The residue that sets this site apart is an aspartate. It is the only acidic side chain among the target residues at the interface, and its neighbors are leucines, a phenylalanine and several positively charged arginines and lysines. A binder that settles here has to satisfy one negative charge while covering greasy ground and keeping its own positive charges clear of the target's.

The target is a toxin from Gammaproteobacteria, and the sequence shown may be one domain of it. The binder is a nanobody, a single antibody domain that makes contact mainly through three loops, CDR1, CDR2 and CDR3. Both structures and outcomes here are computed by a structure prediction model; nothing has been measured in the lab.

Target sequence: MNDKSVRKHIKVTAKARNDLLEIGNFTESKWGRSQRNHYLKQMDEAFNLIGDSPKIGKDRSHVLAGYRSFQQGSHVIYYRESETIEIIRVLHERMDVERHIQKA

Starting nanobody sequence: QVQLVESGGGLVQAGGSLRLSCAASGATDGLLSMTWFRQAPGKEREFVAAVSLLSGSATYLPSVKGRFTISRDNAKNTVYLQMSSLKPEDTAVYYCGGSTGWGTVRPEYVDYWGQGTQVTVSS

A model of the two together, with the target as the first chain:
């Protein structure tokens, strides 16, 4: 019998999608296509891990209720959990999280 | 406003090969993954393979791993499923799915479906 754990579906906001595209473009321009693909594959694996174990990220409820963060390489994945996982942003580790994660 | 069109299905002998195509058109900018599912008569749709439109990483149903390869052509917004070493149990309608989410291995999270293409593998 296969693994009975249900991986939560991962939604990605428009801002997070743009974050990932910019990371890919920057990584490719600096280190080439092979390194870009390698880094984005690690990001894919991080998303899968978060879907398997949503509580793995650091609690960031002081920023917004329900937020968690997960370090991957030089970036931090910010997400929240409800019925699904929502990837809110993927920001470089040196960015000011409060400035970049404010809701409208 | 994404349209997905599958092609390449047909009748093939066991041990043979087929290459399926899924062409995406319309507002495809939001898609993060494309996935192949299949459905045999009387059964539920089953995940077969998925590819990340960001990284190109692929995930496979264990029973097809090593026999099927999912790939994509970014320039044409097209995803392929190369099927080899085909078995009668691979007989099904194959559906292409597109998603704005990640890790879409369950049909209920697919945002856009193609019409399906029949694959029949004879003994």
């Amino acid at each position: 019998m296969n693994d009975k754990s249900v991986r939560k579906h991962i939604k990605v906001t428009a801002k997070a999608r743009n974050d990932l595209l910019e990371i890919g473009n920057f990584t490719e321009s600096k280190w080439g296509r092979s390194q870009r693909n390698h880094y984005l594959k690690q990001m894919d694996e991080a998303f899968n891990l978060i879907g398997d174990s949503p509580k793995i990220g650091k609690d960031r409820s002081h920023v917004l209720a329900g937020y968690r963060s997960f370090q991957q390489g030089s970036h931090v994945i910010y997400y929240r959990e409800s019925e699904t996982i929502e990837i809110i942003r993927v920001l470089h580790e040196r960015m000011d999280v409060e400035r970049h994660i404010q809701k409208a | 406003q994404v349209q997905l069109v599958e092609s390449g299905g047909g009748l093939v002998q066991a041990g043979g090969s087929l290459r399926l195509s899924c062409a995406a058109s319309g507002a495809t900018d939001g898609l993060l993954s494309m996935t192949w599912f299949r459905q045999a008569p009387g059964k539920e749709r089953e995940f077969v393979a998925a590819v990340s439109l960001l990284s190109g990483s692929a995930t496979y149903l264990p029973s097809v791993k090593g026999r099927f390869t999912i790939s994509r052509d970014n320039a044409k917004n097209t995803v392929y499923l190369q099927m080899s070493s085909l078995k009668p149990e691979d007989t099904a309608v194959y559906y292409c799915g597109g998603s704005t989410g990640w890790g879409t291995v369950r049909p209920e999270y697919v945002d856009y479906w193609g019409q399906g293409t029949q694959v029949t593998v004879s003994s």

Numbering runs sequentially along each chain, not by an antibody scheme. The aspartate is D44. In the starting model, three CDR2 serines of the binder, S52, S55 and S57, hydrogen-bond to it. S55 also rests against the target's L40 and K41, while L54 covers L20 and its backbone hydrogen-bonds to R36. In CDR1, L32 lies against V12 and R17. In CDR3, W102 pairs backbone to backbone with I10 and covers I10, D44 and F47, and Y109 sits against H9.

Each trial applies its changes to the parent sequence, meaning the best version so far. A variant replaces the parent only if it is predicted to bind better.

## Trial 1: L54W, S55R, S57W

When L54W, S55R and S57W are introduced into the parent sequence, predicted binding to the target declines sharply, and the parent stays as it was. All three positions are in CDR2, where L54 covers the target's L20 and the two serines hydrogen-bond to D44. The model cannot place the variant reliably, so its new contacts are unknown. One likely problem is R55, which brings a positive charge to the spot beside the target's K41.

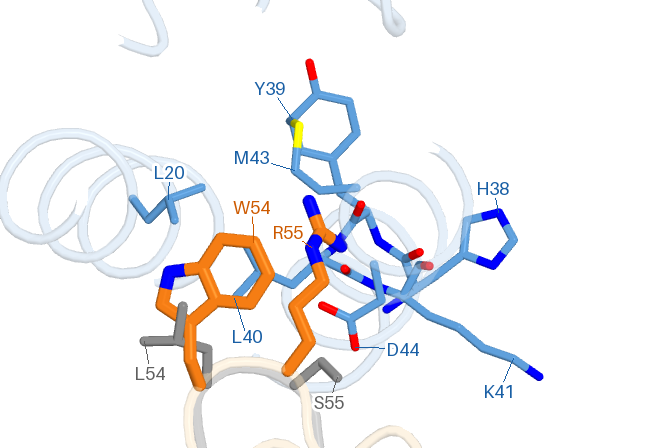
Close-up of L54W and S55R, laid onto the parent's pose, with the old side chains in gray, the new ones in orange and the target's residues, chiefly L20, L40, K41 and D44, in blue. Throughout, dashed lines are the polar contacts of just the one model drawn; the text counts only contacts that most of the models share.

## Trial 2: L32I, S57N

Upon L32I and S57N, the modelled complex with the target forms less readily, a plain loss rather than a large one, and the parent is kept. L32, in CDR1, lies against the target's V12 and R17; S57, in CDR2, hydrogen-bonds to D44. Isoleucine is as greasy as leucine and asparagine can still hydrogen-bond, so the old contacts do not explain the drop. The variant's own contacts cannot be read with confidence.

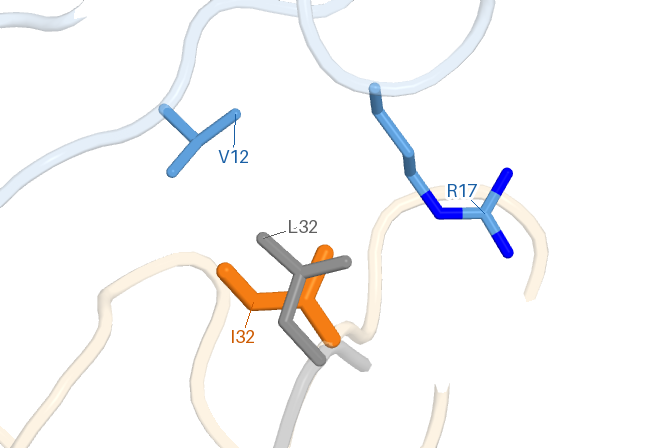
Close-up of L32I beside the target's V12 and R17.

## Trial 3: G30R, S55T, W102Y

Applied to this binder, G30R, S55T and W102Y are together predicted to be strongly detrimental to binding the target, and the parent is unchanged. G30 in CDR1 makes only slight contact with the target's R17, S55 serves L40, K41 and D44, and W102 spans I10, D44 and F47. No dependable placement emerges for the variant. R30 may contribute to the loss, since it adds a positive charge near R17, but the three changes cannot be separated here.

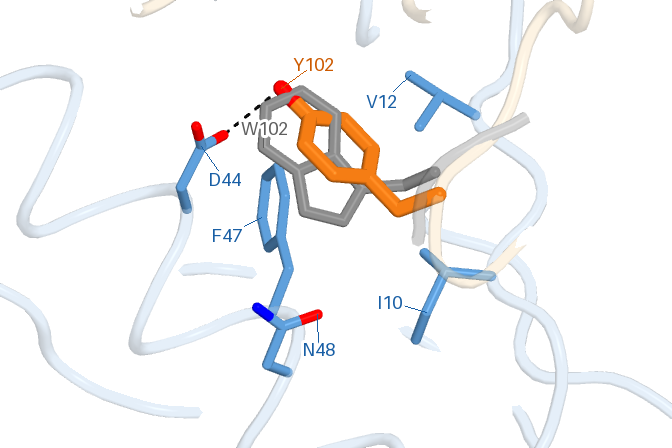
Close-up of W102Y, with the target's I10, D44 and F47 among the residues drawn.

## Trial 4: L54E, S55D

For the L54E, S55D variant, binding to the target probably deteriorates, and by a large margin; the parent remains in place. In the parent, L54 covers the target's L20, and S55 hydrogen-bonds to D44 while touching L40 and K41. The variant's contacts are too uncertain to describe. The likeliest trouble is charge: D55 would face D44, acid against acid, and E54 would set a charged group against a leucine.

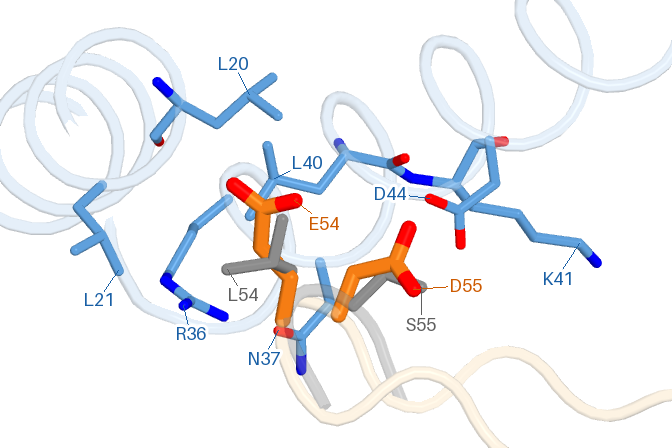
Close-up of L54E and S55D, laid onto the parent's pose, near the target's L20, R36, K41 and D44.

## Trial 5: S55T, W102Y

Variant S55T, W102Y behaves in the model as a badly compromised binder, so the parent carries on. The pair is trial 3 without G30R, which shows that R30 is not needed for a large predicted loss. Again the hydrogen bond from S55 to the target's D44 and the broad contact of W102 with I10, D44 and F47 are put at risk, and again no reliable arrangement replaces them. Which of the two changes matters more is left open.

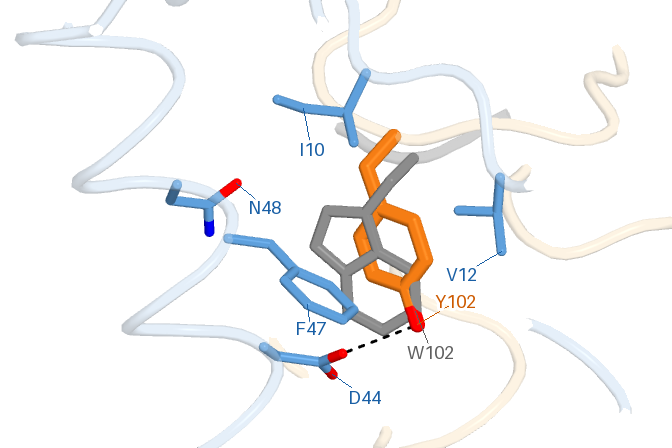
Close-up of W102Y without the change at position 30, with the target's I10, D44 and F47 among the residues drawn.

## Trial 6: G30T, R106K

When G30T and R106K are introduced into the parent sequence, predicted binding to the target holds steady, and the parent is retained. T30 keeps the slight contact with the target's R17 that G30 had. R106, in CDR3, only grazes V6, and K106 loses even that. The backbone of W102 gains a hydrogen bond to H9. These are small adjustments at the margin of the interface, which is probably why little changes.

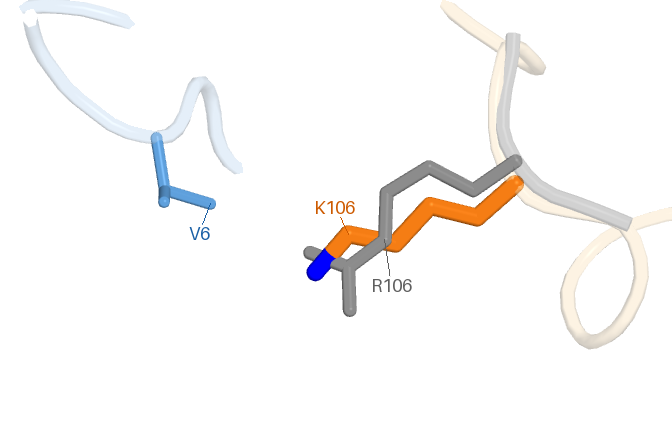
Close-up of R106K near the target's V6.

## Trial 7: L32D, S57K

Upon L32D and S57K, the modelled complex with the target forms far less readily, and the parent is not replaced. L32 sits against the target's V12 and R17, and S57 hydrogen-bonds to D44. The new contacts cannot be trusted. An acid at 32 could in principle attract R17, but it would also set a charge against greasy V12, which may be the larger effect. The part played by K57 is not isolated.

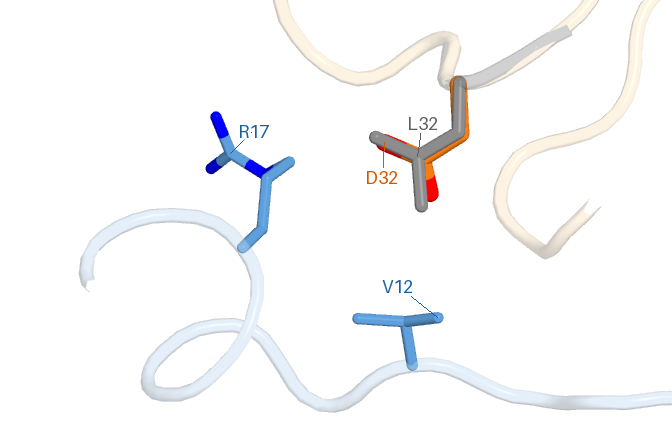
Close-up of L32D, laid onto the parent's pose, beside the target's V12 and R17.

## Trial 8: L32Y, W102S

Applied to this binder, L32Y and W102S are together predicted to be strongly beneficial for binding the target, and the variant becomes the new parent. Where L32 touched the target's V12 and R17, Y32 covers V12, L20 and D44 and hydrogen-bonds to D44. S102 keeps the backbone pairing with I10 but gives up the tryptophan's reach to D44 and F47. The backbones of L31 and T100 also gain hydrogen bonds, to R17 and V12. Tyrosine probably suits this spot because it offers both an aromatic face and a polar group, though the trial does not separate it from W102S.

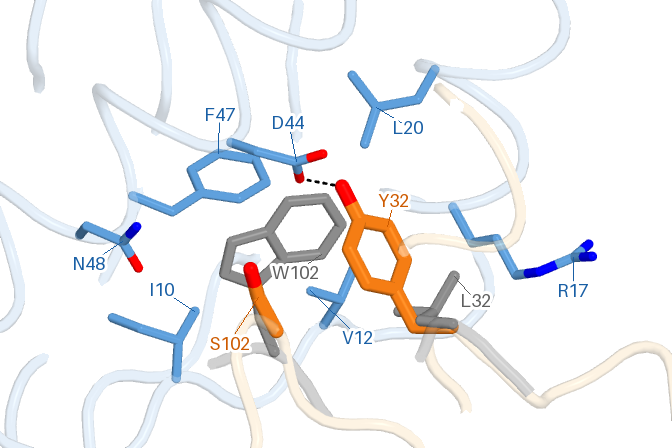
Close-up of L32Y and W102S, with the target's I10, V12, L20, D44 and F47 among the residues drawn.

## Trial 9: Y32A, S52A, G101P

For the Y32A, S52A, G101P variant, binding to the target probably deteriorates, and heavily; the parent stands. Y32 and S52 both hydrogen-bond to the target's D44, and Y32 also covers V12 and L20. G101 touches H9, I10 and K11 lightly. The variant has no trustworthy placement. Alanine's side chain cannot hydrogen-bond, so D44 would lose two partners, a plausible cause, although P101 may also contribute.

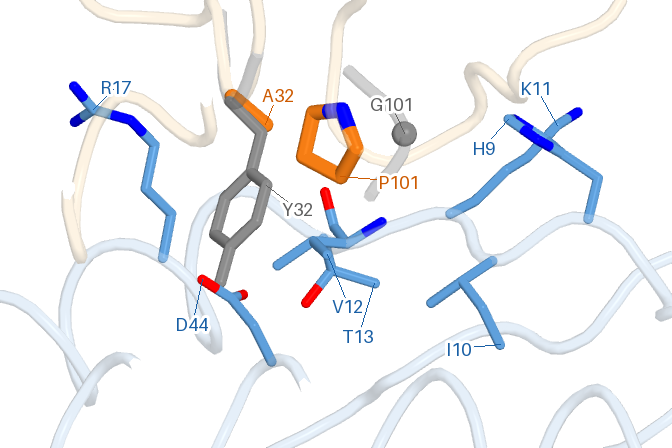
Close-up of Y32A and G101P, laid onto the parent's pose, near the target's I10, V12, L20 and D44.

## Trial 10: Y32L, S102M

Variant Y32L, S102M behaves in the model as a severely compromised binder, and the parent is kept. L32 returns to V12 and R17 on the target and loses the hydrogen bond to D44. M102 still pairs with I10 through its backbone, adds a backbone hydrogen bond to H9 and reaches F47. The whole binder shifts, however, and the backbone hydrogen bonds from D29 and L31 to R17 disappear, as does the contact of L54 with L21. The new greasy contact at F47 apparently does not repay these losses.

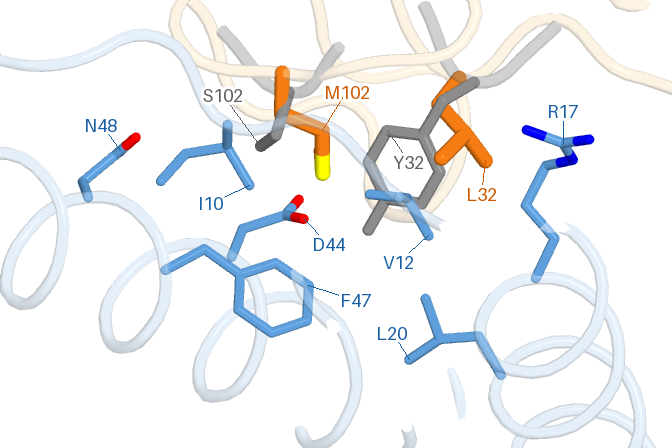
Close-up of Y32L and S102M, with the target's V12, R17, D44 and F47 among the residues drawn.

## Trial 11: G30S, S52N, L54F

When G30S, S52N and L54F are introduced into the parent sequence, predicted binding to the target improves plainly, and the variant is carried forward. The backbone of S30 now hydrogen-bonds to the target's R17, while that of L31 no longer does. N52 preserves the hydrogen bond to D44. F54 stays against R17, L20 and L21 but loses its backbone bond to R36, and S55 loses its hydrogen bond to D44. Y32 gains contact with F47. A larger greasy ring at 54 probably suits the leucines, but the credit is shared.

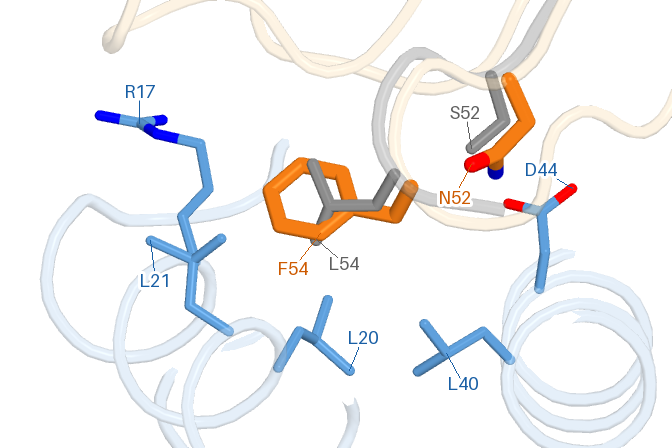
Close-up of S52N and L54F near the target's R17, L20, L21 and D44.

## Trial 12: L31A, T104V

Upon L31A and T104V, the modelled complex with the target forms more readily, a plain gain, and this variant becomes the parent. A31, like L31, has only slight contact with the target's R17. V104 touches H9 more lightly than T104 did, and the backbone hydrogen bond from S30 to R17 is lost. Nothing in these contacts accounts for the improvement.

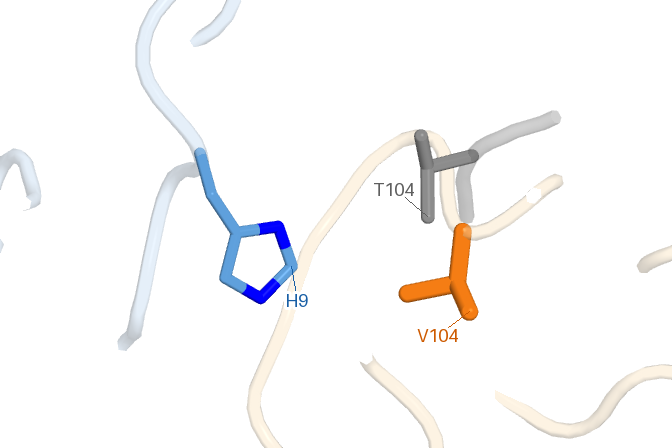
Close-up of T104V beside the target's H9.

## Trial 13: Y32F, S102T

Applied to this binder, Y32F and S102T are together predicted to be highly detrimental to binding the target, and the parent is unchanged. In the parent, Y32 hydrogen-bonds to the target's D44, and S102 hydrogen-bonds to D44 and N48. F32 still covers V12, L20 and F47, and T102 keeps its backbone pairing with I10, yet all those other hydrogen bonds vanish. S57 also leaves K41. Phenylalanine keeps the ring but lacks the hydroxyl, so the loss of polar partners for D44 is a reasonable explanation.

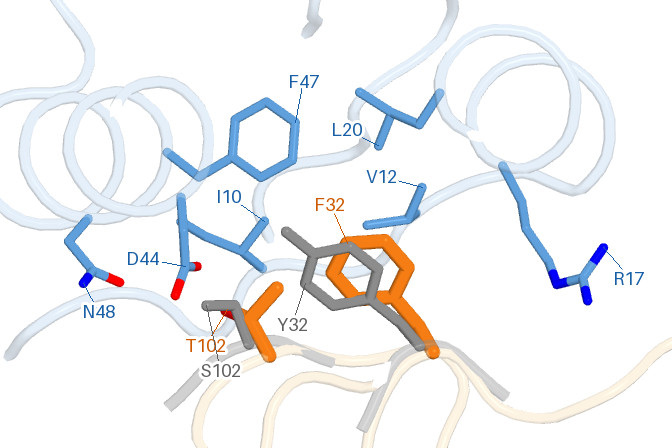
Close-up of Y32F and S102T, with the target's V12, D44, F47 and N48 among the residues drawn.

## Trial 14: Y32D, S102R

For the Y32D, S102R variant, binding to the target probably deteriorates by a wide margin, and the parent holds its place. The positions are those of trial 13, where Y32 and S102 both serve the target's D44. The model settles on no clear arrangement. D32 would replace a neutral aromatic partner with a second acid near D44, and this repulsion may be what R102, despite its opposite charge, fails to offset.

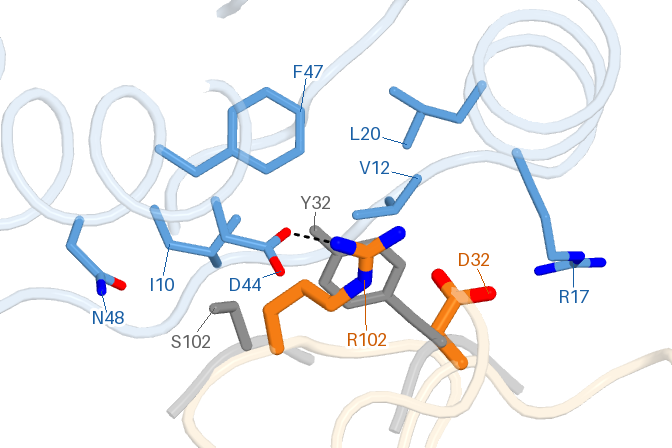
Close-up of Y32D and S102R, with the target's I10, V12, D44 and N48 among the residues drawn.

## Trial 15: A31V, F54Y, S55W

Variant A31V, F54Y, S55W behaves in the model as a greatly weakened binder, so the parent goes on unaltered. V31 loses its slight contact with the target's R17. Y54 keeps R17 and L21 but drops L20. W55 covers L20, L40 and D44 but gives up K41. Y32 turns from F47 toward R17, and S57 leaves K41. The bulk of tryptophan at 55 may disturb its neighbors, though the three changes are not separated.

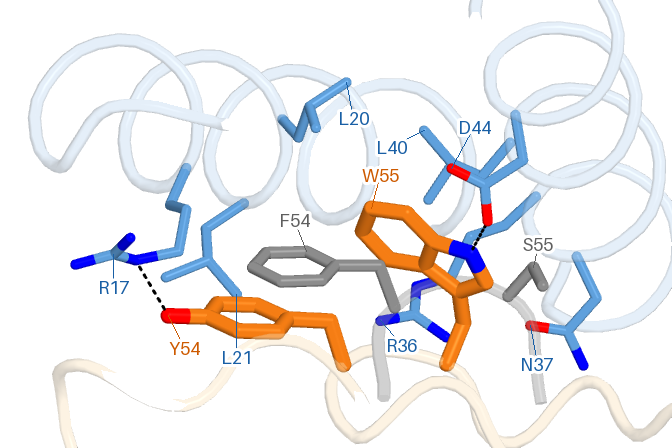
Close-up of F54Y and S55W, with the target's L20, L21, L40 and D44 among the residues drawn.

## Trial 16: S57W, S99N, T100I

When S57W, S99N and T100I are introduced into the parent sequence, predicted binding to the target holds about level, and the parent is retained. W57 rests against the target's K41, just as S57 does. Position 99 has no steady contact before or after. I100 keeps the backbone pairing with V12 and adds contact with K11. The main contacts survive, which probably explains the even result.

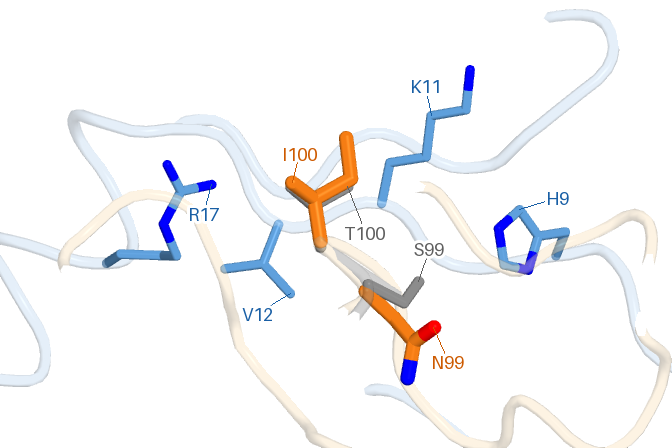
Close-up of S99N and T100I, with the target's K11 and V12 among the residues drawn.

## Trial 17: S55T, G101I, V104W

Upon S55T, G101I and V104W, the modelled complex with the target forms much less readily, and the parent is not displaced. T55 still touches the target's L40 and K41. I101 gains H9 and K11, W104 covers H9, and the backbone of A31 hydrogen-bonds to R17. Meanwhile Y32 loses its packing against D44, S102 its hydrogen bond to N48, and S57 its contact with K41. The larger side chains in CDR3 seem to buy contact around H9 at the expense of the region around D44.

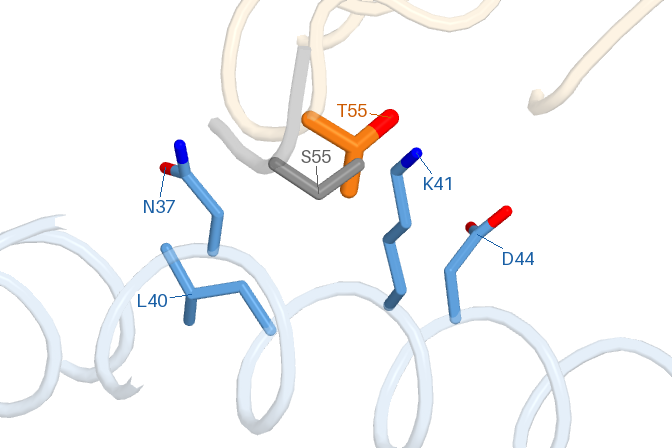
Close-up of S55T near the target's L40, K41 and D44.

## The resulting design

The best design is the variant from trial 12. It differs from the start by G30S, L31A, L32Y, S52N, L54F, W102S and T104V, and is predicted to bind far better than the starting sequence.

Final nanobody sequence: QVQLVESGGGLVQAGGSLRLSCAASGATDSAYSMTWFRQAPGKEREFVAAVNLFSGSATYLPSVKGRFTISRDNAKNTVYLQMSSLKPEDTAVYYCGGSTGSGVVRPEYVDYWGQGTQVTVSS

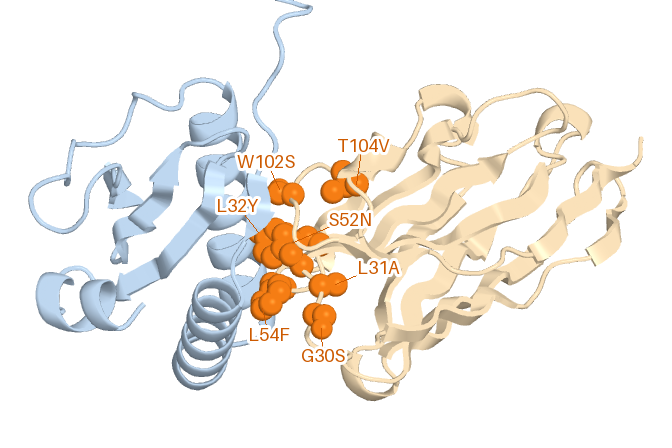
The whole final complex, with the target in pale blue, the binder in pale orange and the side chains that differ from the start as orange spheres.

## What this target wants from a binder

The predictions favor a binder built around D44. Position 32 carries much of this: tyrosine covers V12, L20, D44 and F47 and hydrogen-bonds to D44. Isoleucine, leucine, phenylalanine, alanine and aspartate there all came with predicted losses, always alongside other changes. An aromatic ring with a hydroxyl is the best-supported choice, and an acid looks unwise.

Position 52 favors a side chain that can hydrogen-bond to D44. Serine and asparagine both do so, while alanine appeared only in a losing combination. Position 102 favors small, polar serine, which in the final model hydrogen-bonds to D44 and N48 while its backbone pairs with I10. Tyrosine, methionine, threonine and arginine all appeared in variants that fell sharply, but never alone.

Position 54 wants a greasy side chain against L20 and L21. Phenylalanine is in the final design; glutamate, tyrosine and tryptophan came only with losses. Position 55 is best left as serine, beside L40 and K41. Arginine, aspartate, threonine and tryptophan there all accompanied large predicted losses, though none was tested by itself.

The edges are more forgiving. Tryptophan at 57 and isoleucine at 100 were tolerated together, and so were threonine at 30 and lysine at 106. Bulk at 101 and 104 is harder to recommend, since added contact with H9 came with a weaker predicted complex. Charge deserves care throughout: the final model still holds the binder's R72 close to the target's R36, an unfavorable pairing that a further design could try to relieve.